Interviewer: The binder, an antibody Fv, covers a surface of strands, loops and a short helix on a bacterial DUF2442 domain-containing protein.

The target is: MLQPKVTAVKPLPDYKLLLDFETGEKKIFDVGPYIQGDWYGKLRDISVFHTVHIAGHTVAWADGQDIAPHELYDDSVPAS

The starting binder is: VH: EVQLVESGGALVQPGRSLRLSCAASGFTFNLVAMHWVRQAPGKGLEWVSGIKVGDGTTGYADSVKGRFTISRDNAKNSLYLQVNSLRAEDTALYYCVKELNSYYDSYGYRNSSGYWGQGTLVTVSS VL: DIVMTQFPLSLPVTPGEPASISCRSSQSLQLTDGYNLLDWYLQKPGQSPQLLIYLNSYRISGVPDRFSGSGSGTDFTLKISRVEAEDVGVYYCMQDLTNYTFGQGTRLEIK

In silico complex, binder last:
Amino acid sequence: MLQPKVTAVKPLPDYKLLLDFETGEKKIFDVGPYIQGDWYGKLRDISVFHTVHIAGHTVAWADGQDIAPHELYDDSVPAS
Amino acid sequence: EVQLVESGGALVQPGRSLRLSCAASGFTFNLVAMHWVRQAPGKGLEWVSGIKVGDGTTGYADSVKGRFTISRDNAKNSLYLQVNSLRAEDTALYYCVKELNSYYDSYGYRNSSGYWGQGTLVTVSS
Amino acid sequence: DIVMTQFPLSLPVTPGEPASISCRSSQSLQLTDGYNLLDWYLQKPGQSPQLLIYLNSYRISGVPDRFSGSGSGTDFTLKISRVEAEDVGVYYCMQDLTNYTFGQGTRLEIK
Repeated sequence: MLQPKVTAVKPLPDYKLLLDFETGEKKIFDVGPYIQGDWYGKLRDISVFHTVHIAGHTVAWADGQDIAPHELYDDSVPAS
Repeated sequence: EVQLVESGGALVQPGRSLRLSCAASGFTFNLVAMHWVRQAPGKGLEWVSGIKVGDGTTGYADSVKGRFTISRDNAKNSLYLQVNSLRAEDTALYYCVKELNSYYDSYGYRNSSGYWGQGTLVTVSS
Repeated sequence: DIVMTQFPLSLPVTPGEPASISCRSSQSLQLTDGYNLLDWYLQKPGQSPQLLIYLNSYRISGVPDRFSGSGSGTDFTLKISRVEAEDVGVYYCMQDLTNYTFGQGTRLEIK
């Protein structure tokens, strides 16, 4: 039920994120499927996408969008 | 027009402390990760420390861990480096560096490369 | 710590000739999506460093197409197809996978 906590985030090309987790894992998360509609569609603007940062147990963008912590970990893939 | 202006470098004796500052303008400071990189005279580049957006996850090079502290004040658009217990090997020009959105230059939304200030000189000498 | 090793450290070149600068990392910089977290910088005499190529592939806007990056994993090369006088300076590779680490620099000079 509890996913590992994300400890660092870096934006990659093609609306992906490089994530570090407390387990020592590095994973890649694809934000592309989320970039739809009015709220999450704002992330298509690269200057907004770059505002991604750690927010508690997940990541968030400056405008307030975030990703559910379990989706962030479970739907990301190993980076190496 | 991105501008990064470093200050606070000085000639000091070993064991002393300094606070380096970087005044930033021309971009939304609180949305950008920032770094300090130093260059000893006649030598190469060495990353010193970085601070991320938001609550500011920090990182440090092994050579400065425990002695240097990076911080930011988003209300003042300012980046800081507290440099304690200075040693001769800390003598360098210290650059303030705006983290680069280089990965996205191909989309046409970016007008910025990694921006570096002109540096502030710290000399540690007895 | 990821160690970055550049060679050569000094590279005299005749204008119009090609140049190659090698960079080797102590661990793979390649992600599963194929991106390599390696950047190339140029520091011209008397100037602050400036980014040329990111992710070992993407030229920054305004960088001439005579500059290109090749390689992956642990072995990377910056190539200049025809060196010009304004290309003189010190070239650094930098890894961005775990913190940052720069190579020692390669000084390119006109011979």

Designer: Every structure and outcome here is a computed prediction, untested by experiment. Numbering is sequential along each chain, rather than by an antibody scheme. Binder residues carry VH or VL, and the rest are the target's.

Interviewer: VH Y104Q + VL D33N: good idea or bad idea for binding?

Designer: Neither, really. Predicted binding holds steady, so the parent, our best design so far, stays. VH Gln104 in CDR-H3 loses the tyrosine's contact with His50. VL Asn33 in CDR-L1 keeps Ile28 but, being neutral, gives up the salt bridge to Lys16. Neither lost interaction seems essential here.

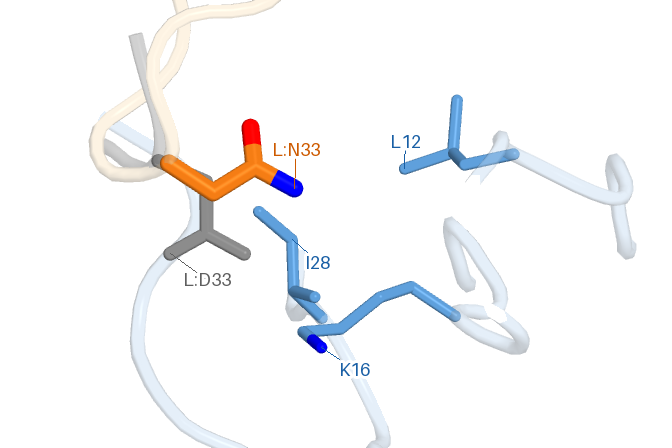
VL D33N beside Leu12, Lys16 and Ile28, with the old side chain gray, the new one orange and target residues blue. Only one of the repeated predictions is pictured each time, with dashes for its possible hydrogen bonds; only those that persist from model to model count as bonds in the text.

Interviewer: How would you characterise the impact of VL L37E + VL T98Y on the bound state?

Designer: The modelled complex is severely destabilised, with no reliable binding arrangement, so the parent stays. VL Leu37 in CDR-L1 grazes Lys10, Leu12 and Leu18, and VL Thr98 in CDR-L3 grazes Lys26. Burying a charge near those leucines could be costly, as could the tyrosine's bulk.

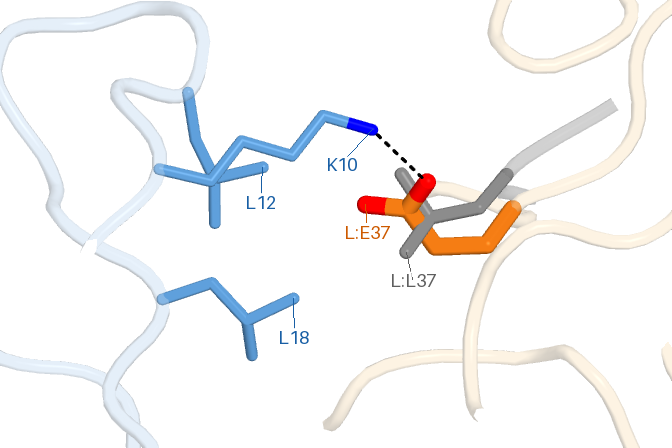
VL L37E with the target's Lys10, Leu12 and Leu18.

Interviewer: How does VH V53T + VL Y35F alter the way the binder recognises the target?

Designer: Predicted recognition is essentially unchanged, and the parent stays. In CDR-H2, VH Val53 rests against His53, which threonine only brushes. VL Phe35 in CDR-L1 keeps its ring against Pro13 but lacks the hydroxyl for a hydrogen bond to Asp14. That bond appears dispensable.

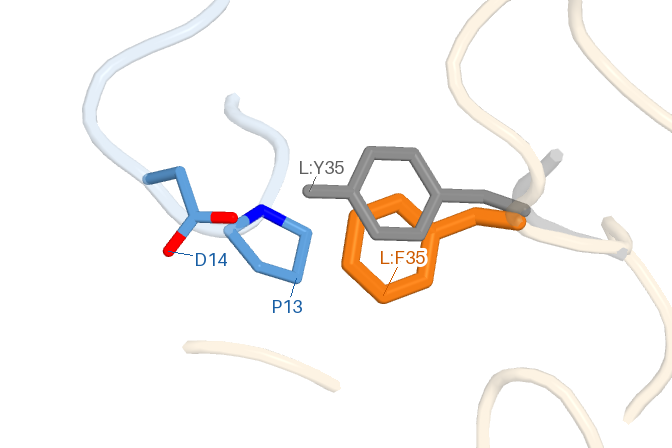
VL Y35F with the target's Pro13 and Asp14.

Interviewer: How would you describe the impact of VH Y103E + VL L31G on binding?

Designer: Strongly negative, most likely. No convincing complex is predicted, and both are dropped. In the parent, VH Tyr103 in CDR-H3 lies against Pro13, while VL Leu31 in CDR-L1 meets Leu12, Leu18 and Ile28. Glutamate and glycine probably cover these nonpolar surfaces poorly, though their effects can't be separated.

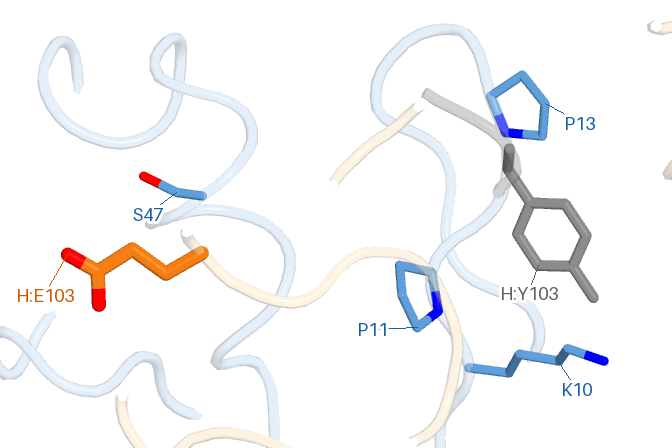
VH Y103E laid onto the parent's pose, with Lys10, Pro11, Pro13 and Ser47.

Interviewer: Is the VH L31Y + VH R110D variant predicted to strengthen or weaken binding?

Designer: Predicted to strengthen it, and this becomes the parent. VH Tyr31 in CDR-H1 trades the leucine's contact with Ala62 for His53, plausibly a good partner for an aromatic ring. VH Tyr103 also gains Pro11 and Leu12. Neither VH Arg110 nor its replacement in CDR-H3 holds a lasting target contact, so that mutation's contribution is unclear.

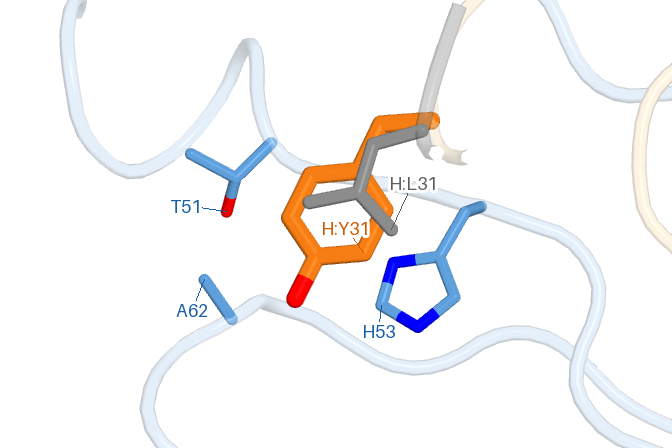
VH L31Y with Thr51, His53 and Ala62, the old binder laid onto the new pose.

Interviewer: VH D55E + VL L97R: good idea or bad idea?

Designer: Bad idea; predicted binding drops and we keep the parent. VH Asp55 in CDR-H2 forms a salt bridge with Lys5, which the longer glutamate only skims. VL Arg97 in CDR-L3 swaps a light touch on Lys26 for a hydrogen bond to Ser80, while VH Tyr103 leaves Pro11, Leu12 and Pro13. The new bond apparently can't compensate.

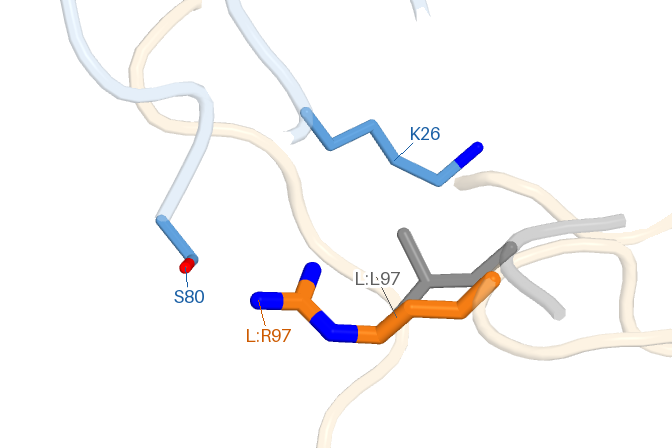
VL L97R with the target's Lys26 and Ser80.

Interviewer: What does VH Y104K + VL L31T do to the bound state?

Designer: It is destabilised in the prediction, so both are discarded. VH Lys104 loses the tyrosine's contacts with Ile46 and His50. The smaller, more polar VL Thr31 keeps Ile28 and Ala79 but loses Leu12. VL Tyr35 picks up Leu12, yet VH Tyr103 leaves it and Pro13. Reduced nonpolar contact may explain the decline.

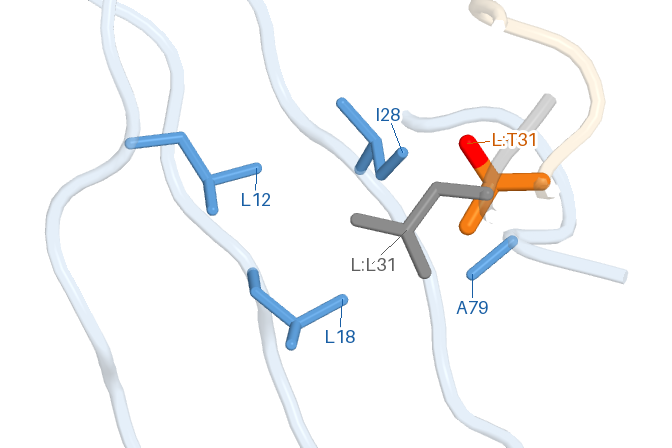
VL L31T with the target's Leu12, Leu18, Ile28 and Ala79.

Interviewer: How does VH Y103T + VL L37F affect recognition?

Designer: Predicted recognition worsens, and the parent stands. VL Phe37 extends the leucine's contact with Leu18 to Lys10 and Leu12. But VH Thr103 only grazes His50, giving up the tyrosine's coverage of Pro11, Leu12 and Pro13. Losing that broad ring may outweigh the gain.

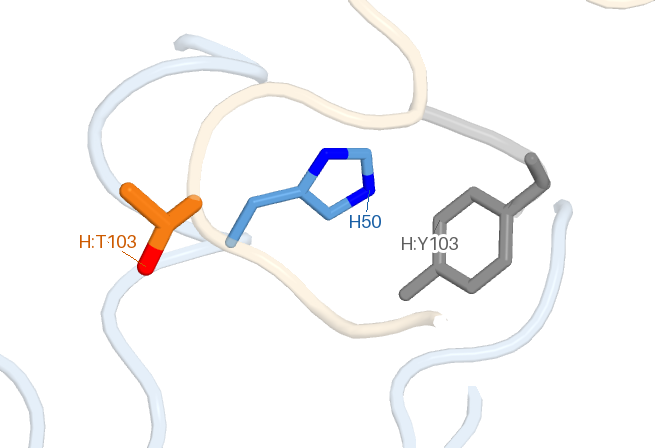
VH Y103T with His50, the old binder laid onto the new pose.

Interviewer: What is the impact of VH D55L + VL L55Y on binding?

Designer: Negative, the predictions suggest, so neither is kept. VH Leu55 can't form the salt bridge and only brushes Lys5 and Glu22. VL Tyr55 in CDR-L2 contacts Leu12 instead of the leucine's Pro13. Both designs that replace VH Asp55 lose the bridge and fare worse, hinting that it helps this parent, though each carries another mutation.

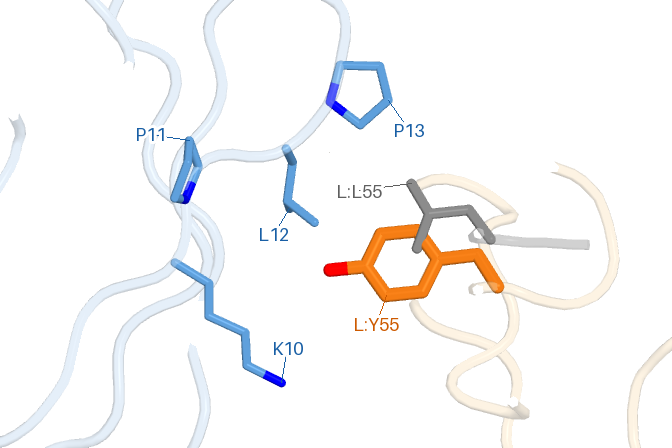
VL L55Y with the target's Lys10, Pro11, Leu12 and Pro13.

Interviewer: Should VH S106Y + VL L31I strengthen or weaken binding?

Designer: Predicted to strengthen it, giving a new parent. In CDR-H3, VH Tyr106 reaches His50, where serine has no lasting contact. VH Tyr107 joins it, and VH Tyr103 moves from Pro11, Leu12 and Pro13 to Ser47. VL Ile31 loses Leu12 but keeps Ile28 and Ala79, while VL Thr32 gains a hydrogen bond to the Ala79 backbone. Aromatic rings gathering on the helix may help, but the credit could lie with either mutation.

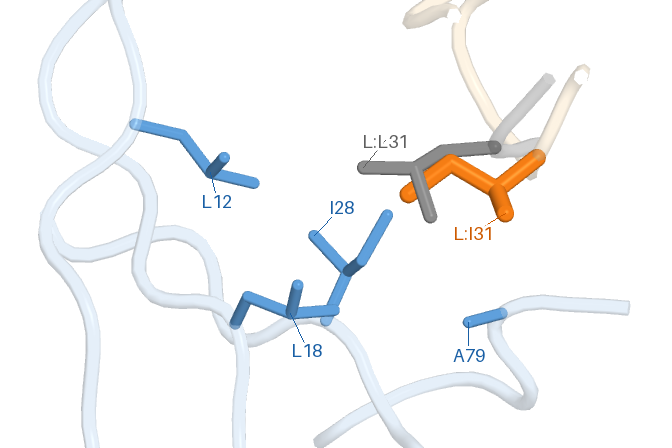
VL L31I with the target's Leu12, Leu18, Ile28 and Ala79.

Interviewer: VH V53P: good idea or bad idea?

Designer: Good idea; predicted affinity rises and the proline carries forward. It only grazes Thr7 and Ile54, whereas valine sits against Ile54, so direct contact doesn't explain the gain. Proline restricts the backbone and may favorably shape CDR-H2. Elsewhere, VH Asp55 no longer sits close to the like-charged Glu22, and VH Tyr107 gains Ile46.

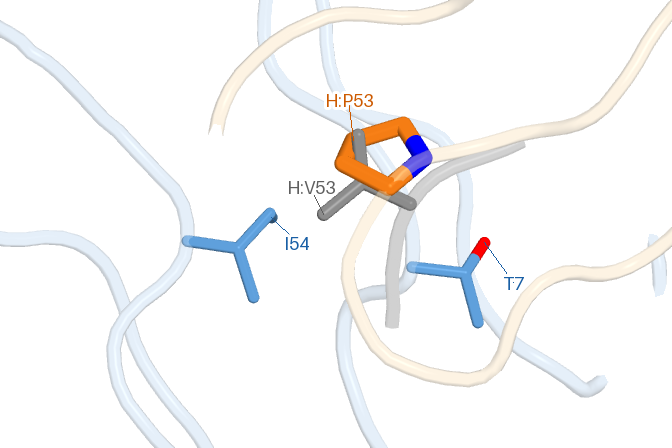
VH V53P with the target's Thr7 and Ile54.

Interviewer: How would you characterise the bound state with VH N30S + VH G54L?

Designer: The modelled complex is stabilised, and this becomes the parent. VH Leu54 in CDR-H2 puts a hydrophobic side chain against Ile54, where glycine offers none. VH Asn101 gains a backbone hydrogen bond with His50, and VL Tyr35 reaches Ile28. VH Ser30 in CDR-H1, like the asparagine, stays off the target, making the leucine the likelier, though unproven, contributor.

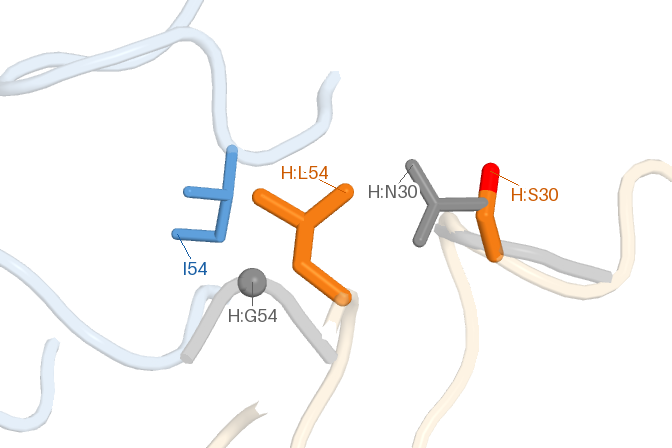
VH G54L + VH N30S with the target's Ile54.

Interviewer: How does VH S102T alter recognition?

Designer: Recognition is predicted to worsen, so serine stays. Either residue in this CDR-H3 position only skims His50, but with threonine, VH Asn101 and VH Tyr107 lose their hold on that histidine. The extra methyl group may disturb the loop's fit.

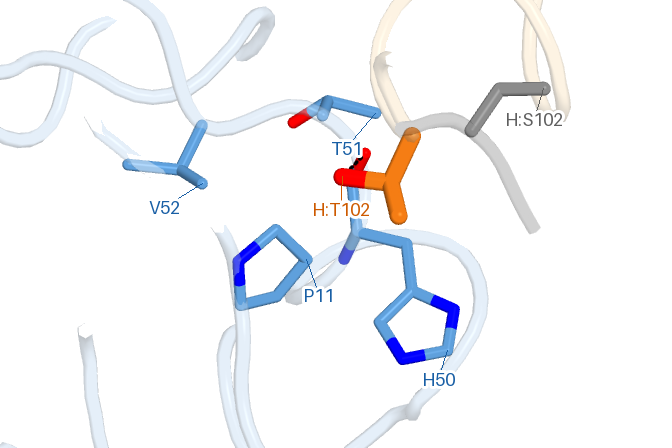
VH S102T with the target's Pro11, His50, Thr51 and Val52.

Interviewer: How would you describe the impact of VH Y107F + VL I31F?

Designer: Most likely negative for predicted binding, and the parent stays. VH Phe107 in CDR-H3 keeps His50 but loses Ile46. VL Phe31 adds Leu18, Lys26 and Lys27, and VL Gln30 bonds with Ser80. However, VL Thr32 loses its hydrogen bonds to Ala79, as does VH Tyr31 to His53. The bulkier ring may displace CDR-L1, so broader contact need not mean a better fit.

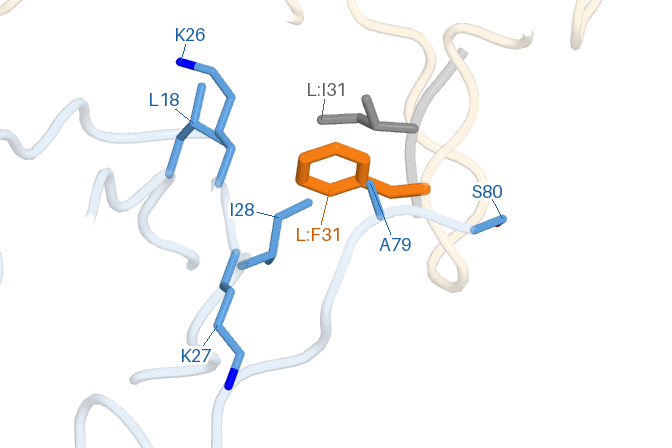
VL I31F with the target's Leu18, Lys26, Lys27, Ile28, Ala79 and Ser80.

Interviewer: Is VH P53V + VL I31L predicted to strengthen or weaken binding?

Designer: Predicted to weaken it greatly, so both are rejected. The binder shifts on the target. VH Val53 meets Thr51 instead of the proline's Ala8 and Ile54, and VL Leu31 trades Ala79 for Leu12. VH Tyr31 leaves His53, and VH Lys52 loses its hydrogen bond to Thr7. Both mutations restore starting residues, suggesting that a side chain's value depends on its neighbors.

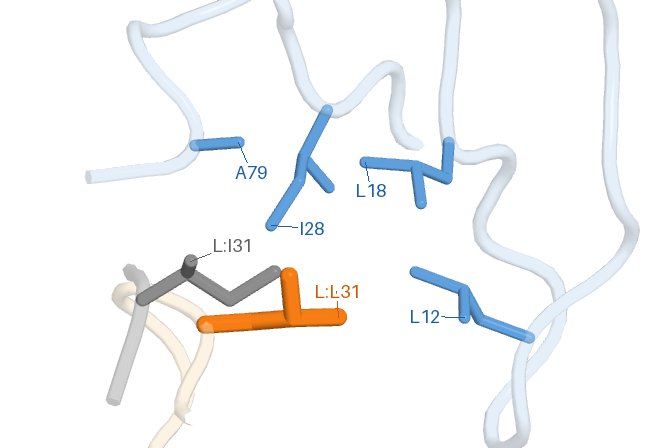
VL I31L with the target's Leu12, Leu18, Ile28 and Ala79.

Interviewer: Which design is best overall?

Designer: The one carrying VH N30S + L31Y + V53P + G54L + S106Y + R110D and VL L31I. It is predicted to bind far better than the start, with a confidently modelled interface.

Its sequence is: VH: EVQLVESGGALVQPGRSLRLSCAASGFTFSYVAMHWVRQAPGKGLEWVSGIKPLDGTTGYADSVKGRFTISRDNAKNSLYLQVNSLRAEDTALYYCVKELNSYYDYYGYDNSSGYWGQGTLVTVSS VL: DIVMTQFPLSLPVTPGEPASISCRSSQSLQITDGYNLLDWYLQKPGQSPQLLIYLNSYRISGVPDRFSGSGSGTDFTLKISRVEAEDVGVYYCMQDLTNYTFGQGTRLEIK

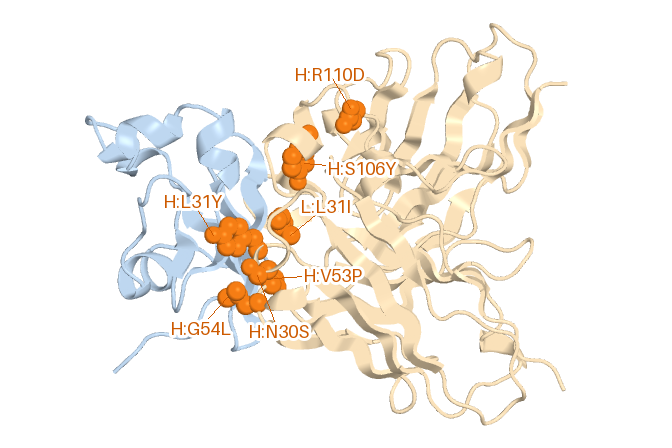
The final complex, target pale blue and binder pale orange, with side chains that differ from the start as orange spheres.

Interviewer: What does this target want from a binder?

Designer: The predictions favor aromatic rings on the helix, with VH Tyr103, Tyr106 and Tyr107 covering Ile46, Ser47 and His50, and VH Tyr31 on nearby His53. They favor rigid VH Pro53 and hydrophobic VH Leu54 against Ile54. Opposite Ile28 and Ala79, a medium-sized hydrophobe, VL Ile31, fits beside the backbone hydrogen bonds of VL Thr32, while VL Tyr35 and Leu55 cover Pro13. Complementary charges complete the modelled interface: VH Lys52 with Asp20, VL Asp96 with Lys10, and VL Asp33 with Lys16, though the last seems expendable early on.

The clearest thing to avoid is enlarging VH Ser102, even to threonine. Paired mutations also caution against glycine, threonine or phenylalanine at VL position 31, losing the ring at VH position 103, and placing a charge at VL position 37 beside the target's leucines.